The target is a bacterial recombinase: MSKPIDMTGLAIPKQGGVKRNRAYKTRLVAFHIERVVGMGCLVCGRPAQYHHSLLYKPRREDRGYPLCSAHHTDTRDSVHQMGERKFLAEYFIPLTWARDEWNKSQRLFEEK

The starting design is an antibody Fv, numbered sequentially along each chain, with H: and L: marking its heavy and light chain residues and target residues left unprefixed: VH: QVQLVESGGNVVQPGRSLRLSCTASGFTFKYYWMHWVRQAPDKGLEWVAIINPNGGLIFYADSVKGRFTISRDNSKDTLYLQMNSLRAEDTAVYYCAKQDYPGGGRSSMAVWGQGTTVTVSS VL: DIQMTQSPSTLSASVGDRVTITCRASQSVYDNLAWYQQKPGKAPKLLIYKASTLQSGVPSRFSGSGSGTEFTLTISGLQPDDFATYYCQQLRSLGTFGQGTKVEIK

The predicted pose of the binder on its target:
Amino acid sequence: MSKPIDMTGLAIPKQGGVKRNRAYKTRLVAFHIERVVGMGCLVCGRPAQYHHSLLYKPRREDRGYPLCSAHHTDTRDSVHQMGERKFLAEYFIPLTWARDEWNKSQRLFEEK
Amino acid sequence: QVQLVESGGNVVQPGRSLRLSCTASGFTFKYYWMHWVRQAPDKGLEWVAIINPNGGLIFYADSVKGRFTISRDNSKDTLYLQMNSLRAEDTAVYYCAKQDYPGGGRSSMAVWGQGTTVTVSS
Amino acid sequence: DIQMTQSPSTLSASVGDRVTITCRASQSVYDNLAWYQQKPGKAPKLLIYKASTLQSGVPSRFSGSGSGTEFTLTISGLQPDDFATYYCQQLRSLGTFGQGTKVEIK
């Protein structure tokens, strides 16, 4: 007698029971970066790039700031030329901002 | 012509709420930090709140924290101030003001609205 | 939390006088200071930004100086149009205003 084939076809409730594997984390990071960049530059509102925070070794995908090219790299007023701590202080950006937006991205992603 | 126009000022009892609006024209609103500044009768200017272009950075004066909420709708070129739990000391003319440069919270304000009057009185 | 203190609170002067208004910050604001003029019933008008830079359209009799914690607005040759209230604003941290200086006739 041939065997029942597939135990993997069992109901996979899409609700909070979904496994948080590597593919899930990759999609979450992509959602976060797209959401944050889509906000526009924190300083001037122009189209943003994703600046990975320089405060972490190794760098973290879940810690970043939306900054236009001028404020990211290209000018004396950029985060790369001022240094990140000085830049954040200059524009009143809390050290917790990137973490708080990551936490918000996680909540929004789970609601999908 | 660069212009800001406030509205929504009214006479209300203590403990009530009001929402102020500030409509912008003549510039690309979404690129600028925006402020609320108030002035009580016969008193000086008091800074109230600031919001950055994308809405991700918001700051308040201590006197209004927890009661007032600044917001913006960049699709409508409009700035808002939601004022809850109003007190007599919130009685003032409320101005919105545009920061002069798109790139910084350290810039002065050359463009102001005409103001809208809020009176909180029993 | 940066407090701004202006002096004097009120100043009596005549047309033609040289008038000096002082603003002091509780901690350094570098050159992040603006001066405004206000007349009754009107919105403030920007005069000076970055401590010493004259706003476009403002008469050259207005000048600003200072840095750090001490700043001065000077009106050289006071005109009838200059009787108003003047405010400084620090722009390093959240934009606090001084309490104002009223410039009156005589």

All the structures and outcomes here are computed predictions, and none has been checked by experiment.

Is H:Y31I predicted to strengthen or weaken the complex with the target? It weakens the modelled complex. In the starting design, H:Tyr31 of CDR-H1 lies against the target's Gly45 and Arg46, and with isoleucine there the antibody cannot be placed reliably. A flat ring probably covers this stretch of loop better than a shorter, branched side chain does.

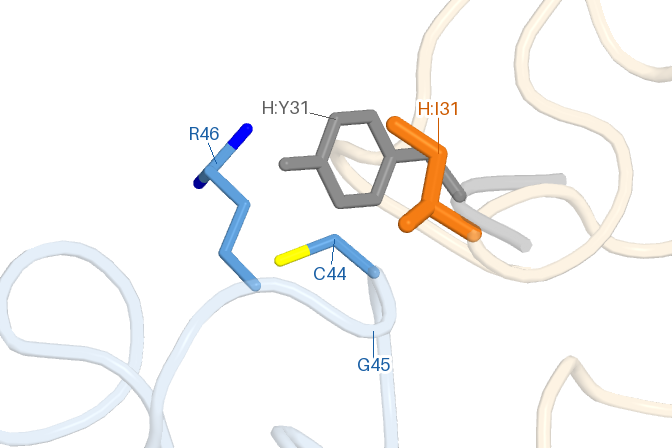
H:Y31I is shown with target residues Cys44, Gly45 and Arg46, with the old side chain gray, the new one orange and the target's residues blue, as in every close-up. Here and below, any dashes link polar atoms that lie close in one sampled model; only those that persist from model to model count as bonds in the text.

How does predicted binding shift, if at all, with H:N52L+H:G56Y? It shifts downward from the starting design. In CDR-H2, H:Asn52 hydrogen-bonds to the backbone of Leu42, and the backbone of H:Gly56 bonds to Trp97. The variant has no dependable pose. Leucine lacks the polar amide and tyrosine may crowd a close approach, but we cannot tell which edit matters more.

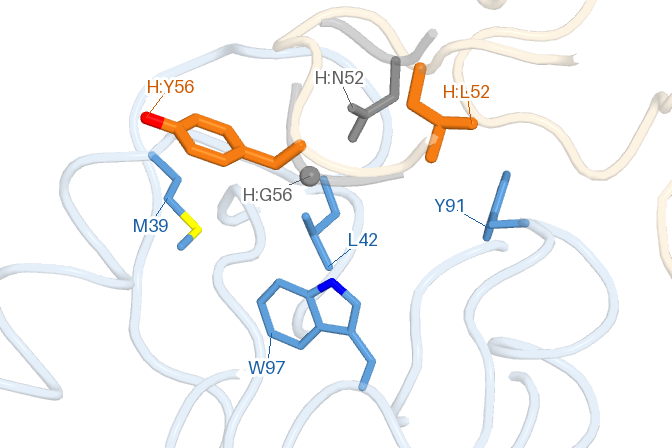
H:N52L+H:G56Y is shown with target residues Met39, Leu42, Tyr91 and Trp97.

Can you tell whether H:Y31R+H:R106S loses or gains predicted affinity relative to the running best? It loses predicted affinity, so we keep the starting design. The pair removes both the ring over Gly45 and Arg46 and a CDR-H3 arginine that rests against Phe92 and forms a salt bridge with Glu90. No clear binding arrangement emerges, and either loss could be responsible.

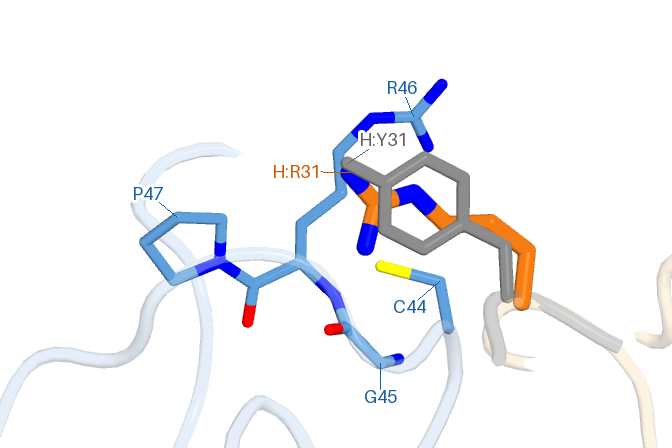
H:Y31R is shown with target residues Cys44, Gly45, Arg46 and Pro47.

Should we expect H:G103P to give us a better binder than we have now? Yes, a far better one is predicted, and it becomes the running best. H:Gly103 in CDR-H3 only grazes Val43, Cys44 and Tyr91, whereas proline settles against Tyr91 and Phe92. Its neighbor H:Pro102 now meets Val43, although H:Arg106 loses its packing and salt bridge with Glu90. Proline restricts the backbone and offers a nonpolar ring to the aromatic side chains, which plausibly outweighs that loss.

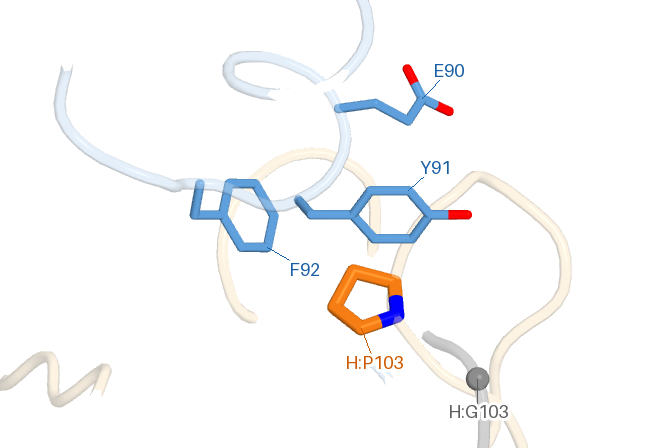
H:G103P is shown with target residues Glu90, Tyr91 and Phe92, with the old binder laid onto the new pose.

Does H:P103L strengthen or weaken the modelled complex? It is predicted to weaken it greatly. Leucine contacts Ala70 and His71 instead of Tyr91 and Phe92, and H:Pro102 comes away from Val43. H:Arg106 picks up contacts with Glu90 and Phe92, including a hydrogen bond to the Glu90 backbone, but these do not compensate. Being nonpolar seems to be insufficient at this position.

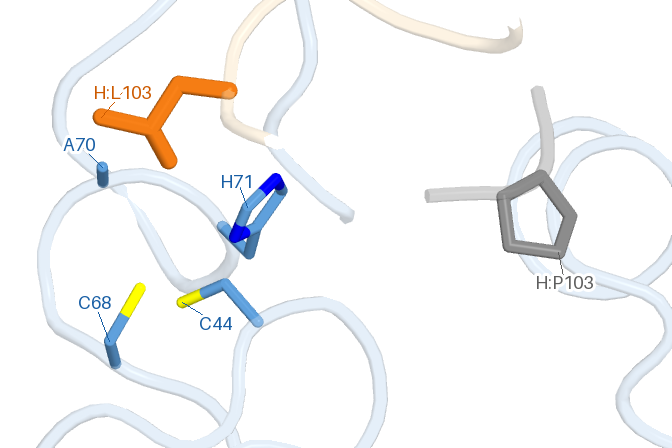
H:P103L is shown with target residues Cys44, Cys68, Ala70 and His71, with the old binder laid onto the new pose.

Which way, if any, does computed binding move with H:P103T? Computed binding falls sharply. Threonine finds no lasting contact in place of proline's aromatic partners. H:Pro102 loses Val43, L:Leu94 loses Phe92, and L:Arg92 loses a salt bridge with Glu90. In exchange, H:Arg106 bridges to Glu90 and H:Asn54 bonds to the Met39 backbone. Such widespread changes suggest that proline helps set how the whole antibody sits.

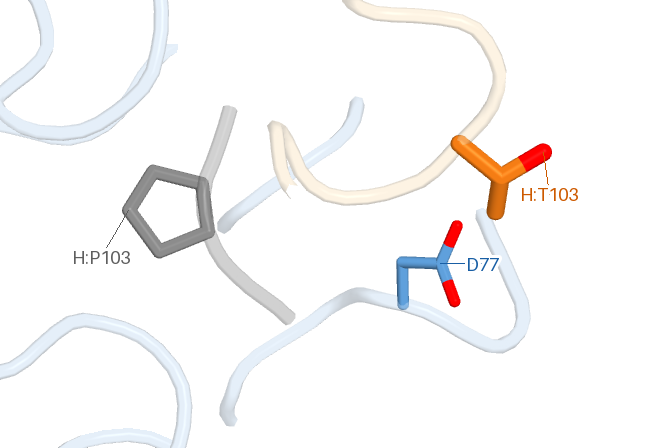
H:P103T is shown with target residue Asp77, with the old binder laid onto the new pose.

With H:Pro103 in the running best, does H:Y31I lose or gain predicted affinity? It loses a great deal of predicted affinity. Where tyrosine covers Gly45 and Arg46, isoleucine merely brushes Cys44. The edit has now fared poorly in two backgrounds, which supports the idea that this site needs the ring's reach and breadth.

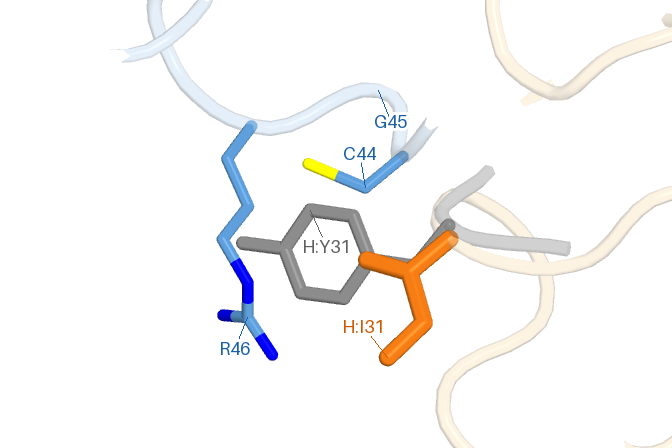
H:Y31I is shown with target residues Cys44, Gly45 and Arg46.

Would ordering H:N54D be expected to give us a better binder? No, the prediction is a much worse one. H:Asn54 in CDR-H2 nestles against Met39 and Leu42 and hydrogen-bonds to the Gly40 backbone, while the aspartate variant's placement is uncertain. Aspartate has nearly the same shape, but it is charged and its side chain cannot donate a hydrogen bond. It is probably a poor partner for backbone carbonyls in a nonpolar setting.

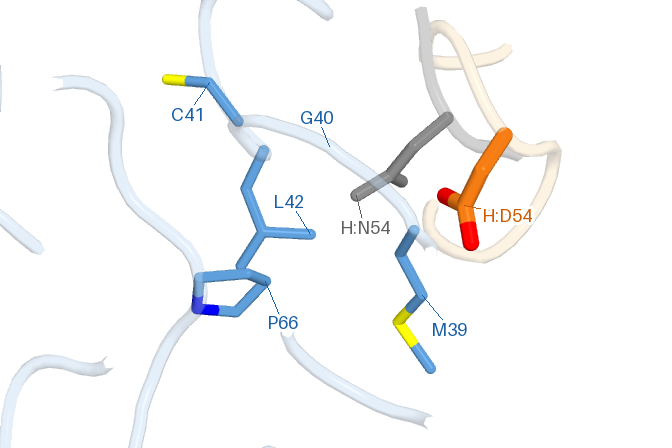
H:N54D is shown with target residues Met39, Gly40, Cys41, Leu42 and Pro66.

Does H:L57Y make the predicted complex stronger or weaker? It is predicted to be much weaker. H:Leu57 in CDR-H2 sits against Leu42 and Ile93, a natural match of aliphatic side chains. With tyrosine there is no trustworthy pose to inspect, but a larger, rigid ring with a polar tip may simply not fit.

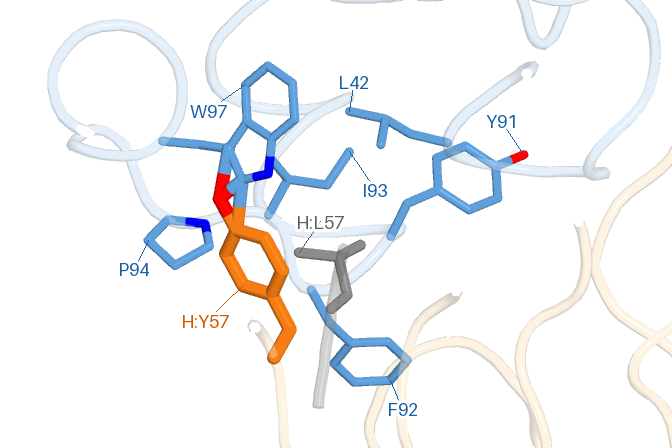
H:L57Y is shown with target residues Leu42, Tyr91, Phe92, Ile93, Pro94 and Trp97.

What happens to modelled binding, if anything, with H:F59T+H:P103G? Modelled binding drops steeply. H:Phe59 in CDR-H2 leans on Phe92, and H:Pro103 on Tyr91 and Phe92, but neither replacement keeps hold of the target. H:Pro53 also parts from Gly45, H:Pro102 from Val43, and L:Arg92 from Glu90. Undoing the proline probably contributes, so this round cannot tell us what H:Phe59 is worth alone.

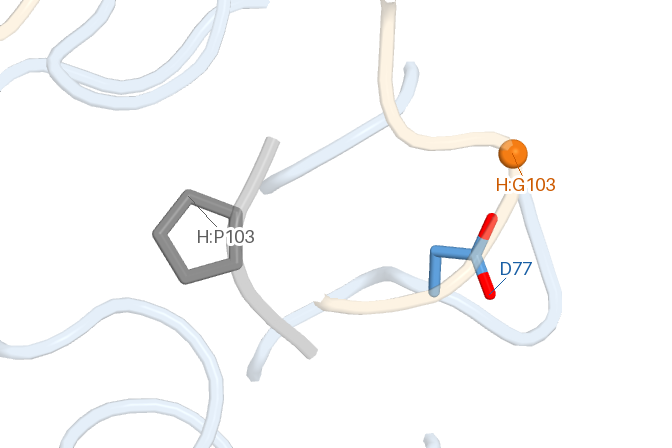
H:P103G is shown with target residue Asp77, with the old binder laid onto the new pose.

Would you say H:N54E+H:L57M loses or gains computed affinity against the running best? Computed affinity suffers a large loss. The edits replace the amide that bonds to Gly40 and the leucine beside Leu42 and Ile93, leaving no well-defined pose. Glutamate might share aspartate's difficulty, but the flexible methionine could also be at fault.

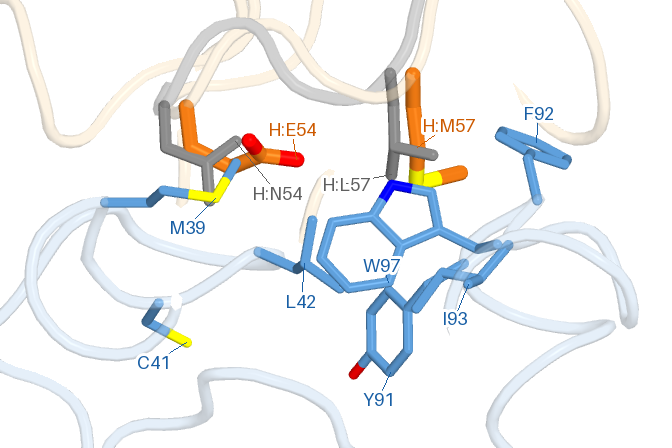
H:N54E+H:L57M is shown laid onto the earlier design's pose, with target residues including Met39, Leu42, Ile93 and Trp97.

Would H:G55S+L:S93D give us a better predicted binder? Yes, it is predicted to bind better, and both edits join the running best. Position H:55 in CDR-H2 makes no consistent target contact as either glycine or serine. In CDR-L3, L:Ser93 has none either, and aspartate only skims Phe92. Elsewhere, H:Pro102 gains packing against Tyr91. These small changes do not clearly explain the improvement, and neither edit can claim it alone.

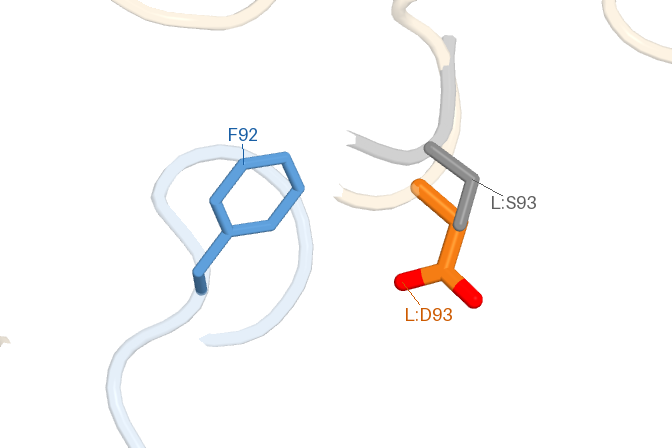
L:S93D is shown with target residue Phe92.

Is H:G105P expected to strengthen or weaken the complex? It strengthens the modelled complex and is carried forward. H:Gly105 in CDR-H3 has no stable target partner, but proline lies against Tyr91 and Phe92. H:Pro103 now meets Val43 and Cys44, and H:Arg106 bonds to the Ala89 backbone. Meanwhile H:Trp33 gives up Phe92, and H:Pro102 gives up Val43 and Tyr91. A stiffer loop may be better able to span both stretches of the target.

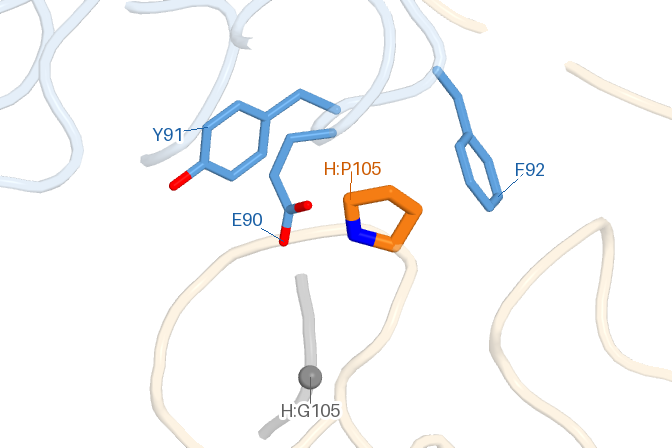
H:G105P is shown with target residues Glu90, Tyr91 and Phe92, with the old binder laid onto the new pose.

How, if at all, does H:L57W shift predicted binding? Predicted binding shifts far downward. Leucine's fit against Leu42 and Ile93 gives way to a complex that cannot be modelled with confidence. Taken with the tyrosine result, this suggests that the patch has little room for a bulky aromatic ring.

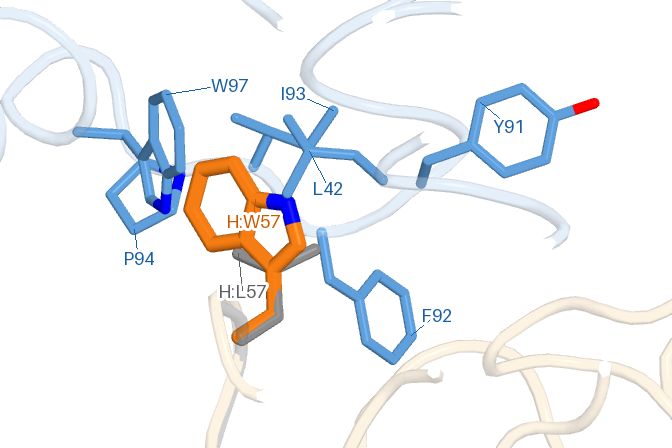
H:L57W is shown laid onto the earlier design's pose, with target residues including Leu42, Ile93, Pro94 and Trp97.

Is predicted affinity lost or gained with H:N54W? Predicted affinity is lost relative to the running best. Tryptophan keeps contact with Met39 but trades asparagine's hold on Gly40 and Leu42 for packing and a backbone hydrogen bond at Gly45. H:Pro53 also slips off Val43. The indole can still donate a hydrogen bond, which may be why it costs less than aspartate did in an earlier background, but it seems too large to take asparagine's place.

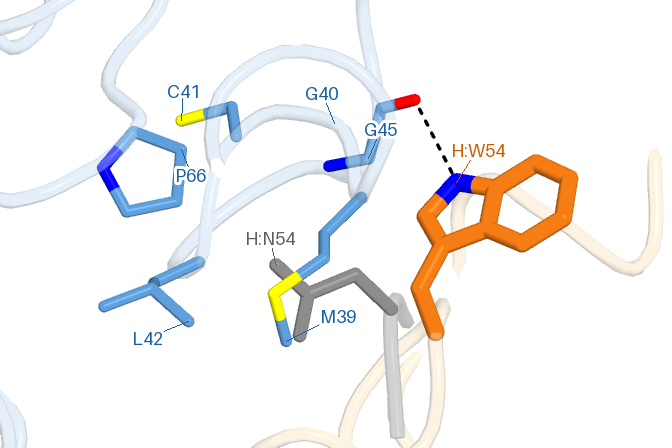
H:N54W is shown with target residues Met39, Gly40, Cys41, Leu42, Gly45 and Pro66.

If we ordered H:R106K, should we expect a better binder? No, a roughly equivalent one is predicted, so arginine stays. In the running best, H:Arg106 again lies against Glu90 and Phe92 and forms the salt bridge with Glu90. Lysine preserves all of this and lacks only the hydrogen bond to the Ala89 backbone, which therefore appears to add little.

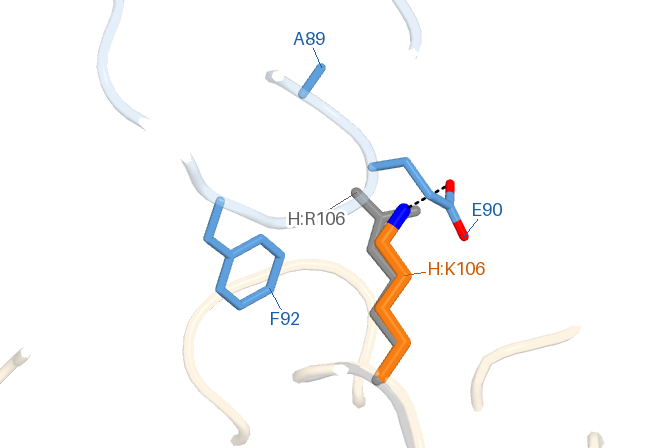
H:R106K is shown with target residues Ala89, Glu90 and Phe92.

Does H:R106S strengthen or weaken the computed complex? It is predicted to weaken it. Serine keeps none of arginine's contacts with Ala89, Glu90 and Phe92. The loop also rearranges: H:Pro105 loses Tyr91, and H:Pro103 moves to that residue from Val43 and Cys44. H:Trp33 regains Phe92 and H:Pro102 regains Val43, without making up the difference. Since lysine serves and serine does not, a long, positive side chain probably helps anchor this version of the loop.

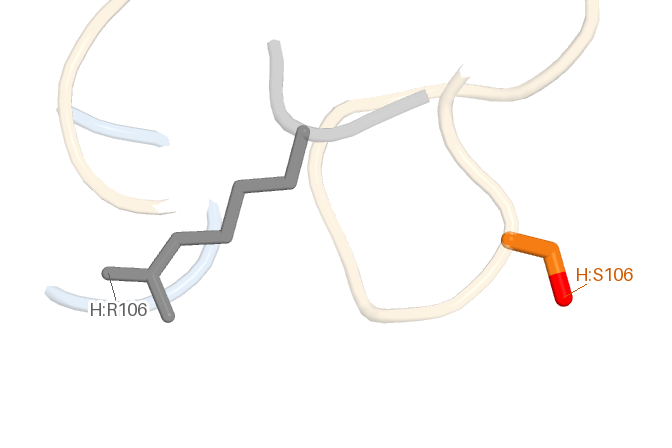
H:R106S is shown with the old binder laid onto the new pose and no target residue near enough to draw.

The best design overall carries H:G55S+H:G103P+H:G105P+L:S93D, has a confidently modelled interface, and is predicted to bind far better than the start: VH: QVQLVESGGNVVQPGRSLRLSCTASGFTFKYYWMHWVRQAPDKGLEWVAIINPNSGLIFYADSVKGRFTISRDNSKDTLYLQMNSLRAEDTAVYYCAKQDYPPGPRSSMAVWGQGTTVTVSS VL: DIQMTQSPSTLSASVGDRVTITCRASQSVYDNLAWYQQKPGKAPKLLIYKASTLQSGVPSRFSGSGSGTEFTLTISGLQPDDFATYYCQQLRDLGTFGQGTKVEIK

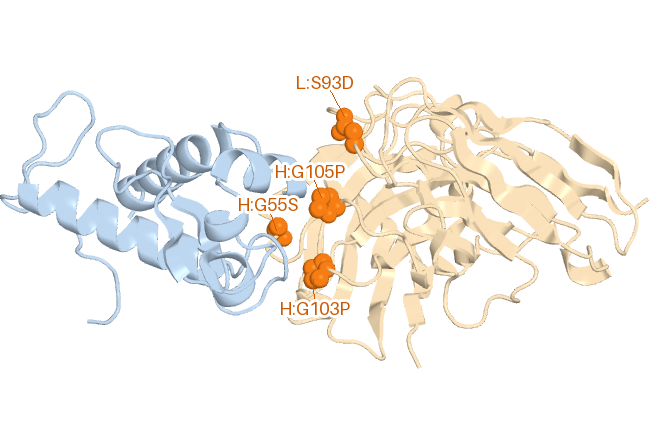
The whole final complex is shown with the target pale blue, the binder pale orange, and the side chains that differ from the start as orange spheres.

What, then, does this target want from a binder? The predictions favor one that holds two stretches at once, Met39 to Arg46 and Ala89 to Trp97. The first offers its backbone for hydrogen bonds, with H:Trp33 bonding to Val43, H:Asn52 to Leu42 and H:Asn54 to Gly40, while H:Tyr31 and H:Pro53 cover the loop. A small neutral amide is favored at H:54 and a flat aromatic ring at H:31. The second stretch offers mostly nonpolar surface. H:Phe59 and L:Leu94 meet Phe92, the compact H:Leu57 touches Ile93 as well as Leu42, and the backbone of H:Gly56 bonds to Trp97.

In CDR-H3, the predictions favor proline at H:103 against Val43 and Cys44, proline at H:105 against Tyr91 and Phe92, and arginine or lysine at H:106 beside Glu90. H:Ser55 and L:Asp93 are supported only as a pair. The predictions argue against isoleucine at H:31, a negative charge or great bulk at H:54, large aromatics at H:57, giving up the proline at H:103, and a short, uncharged side chain at H:106.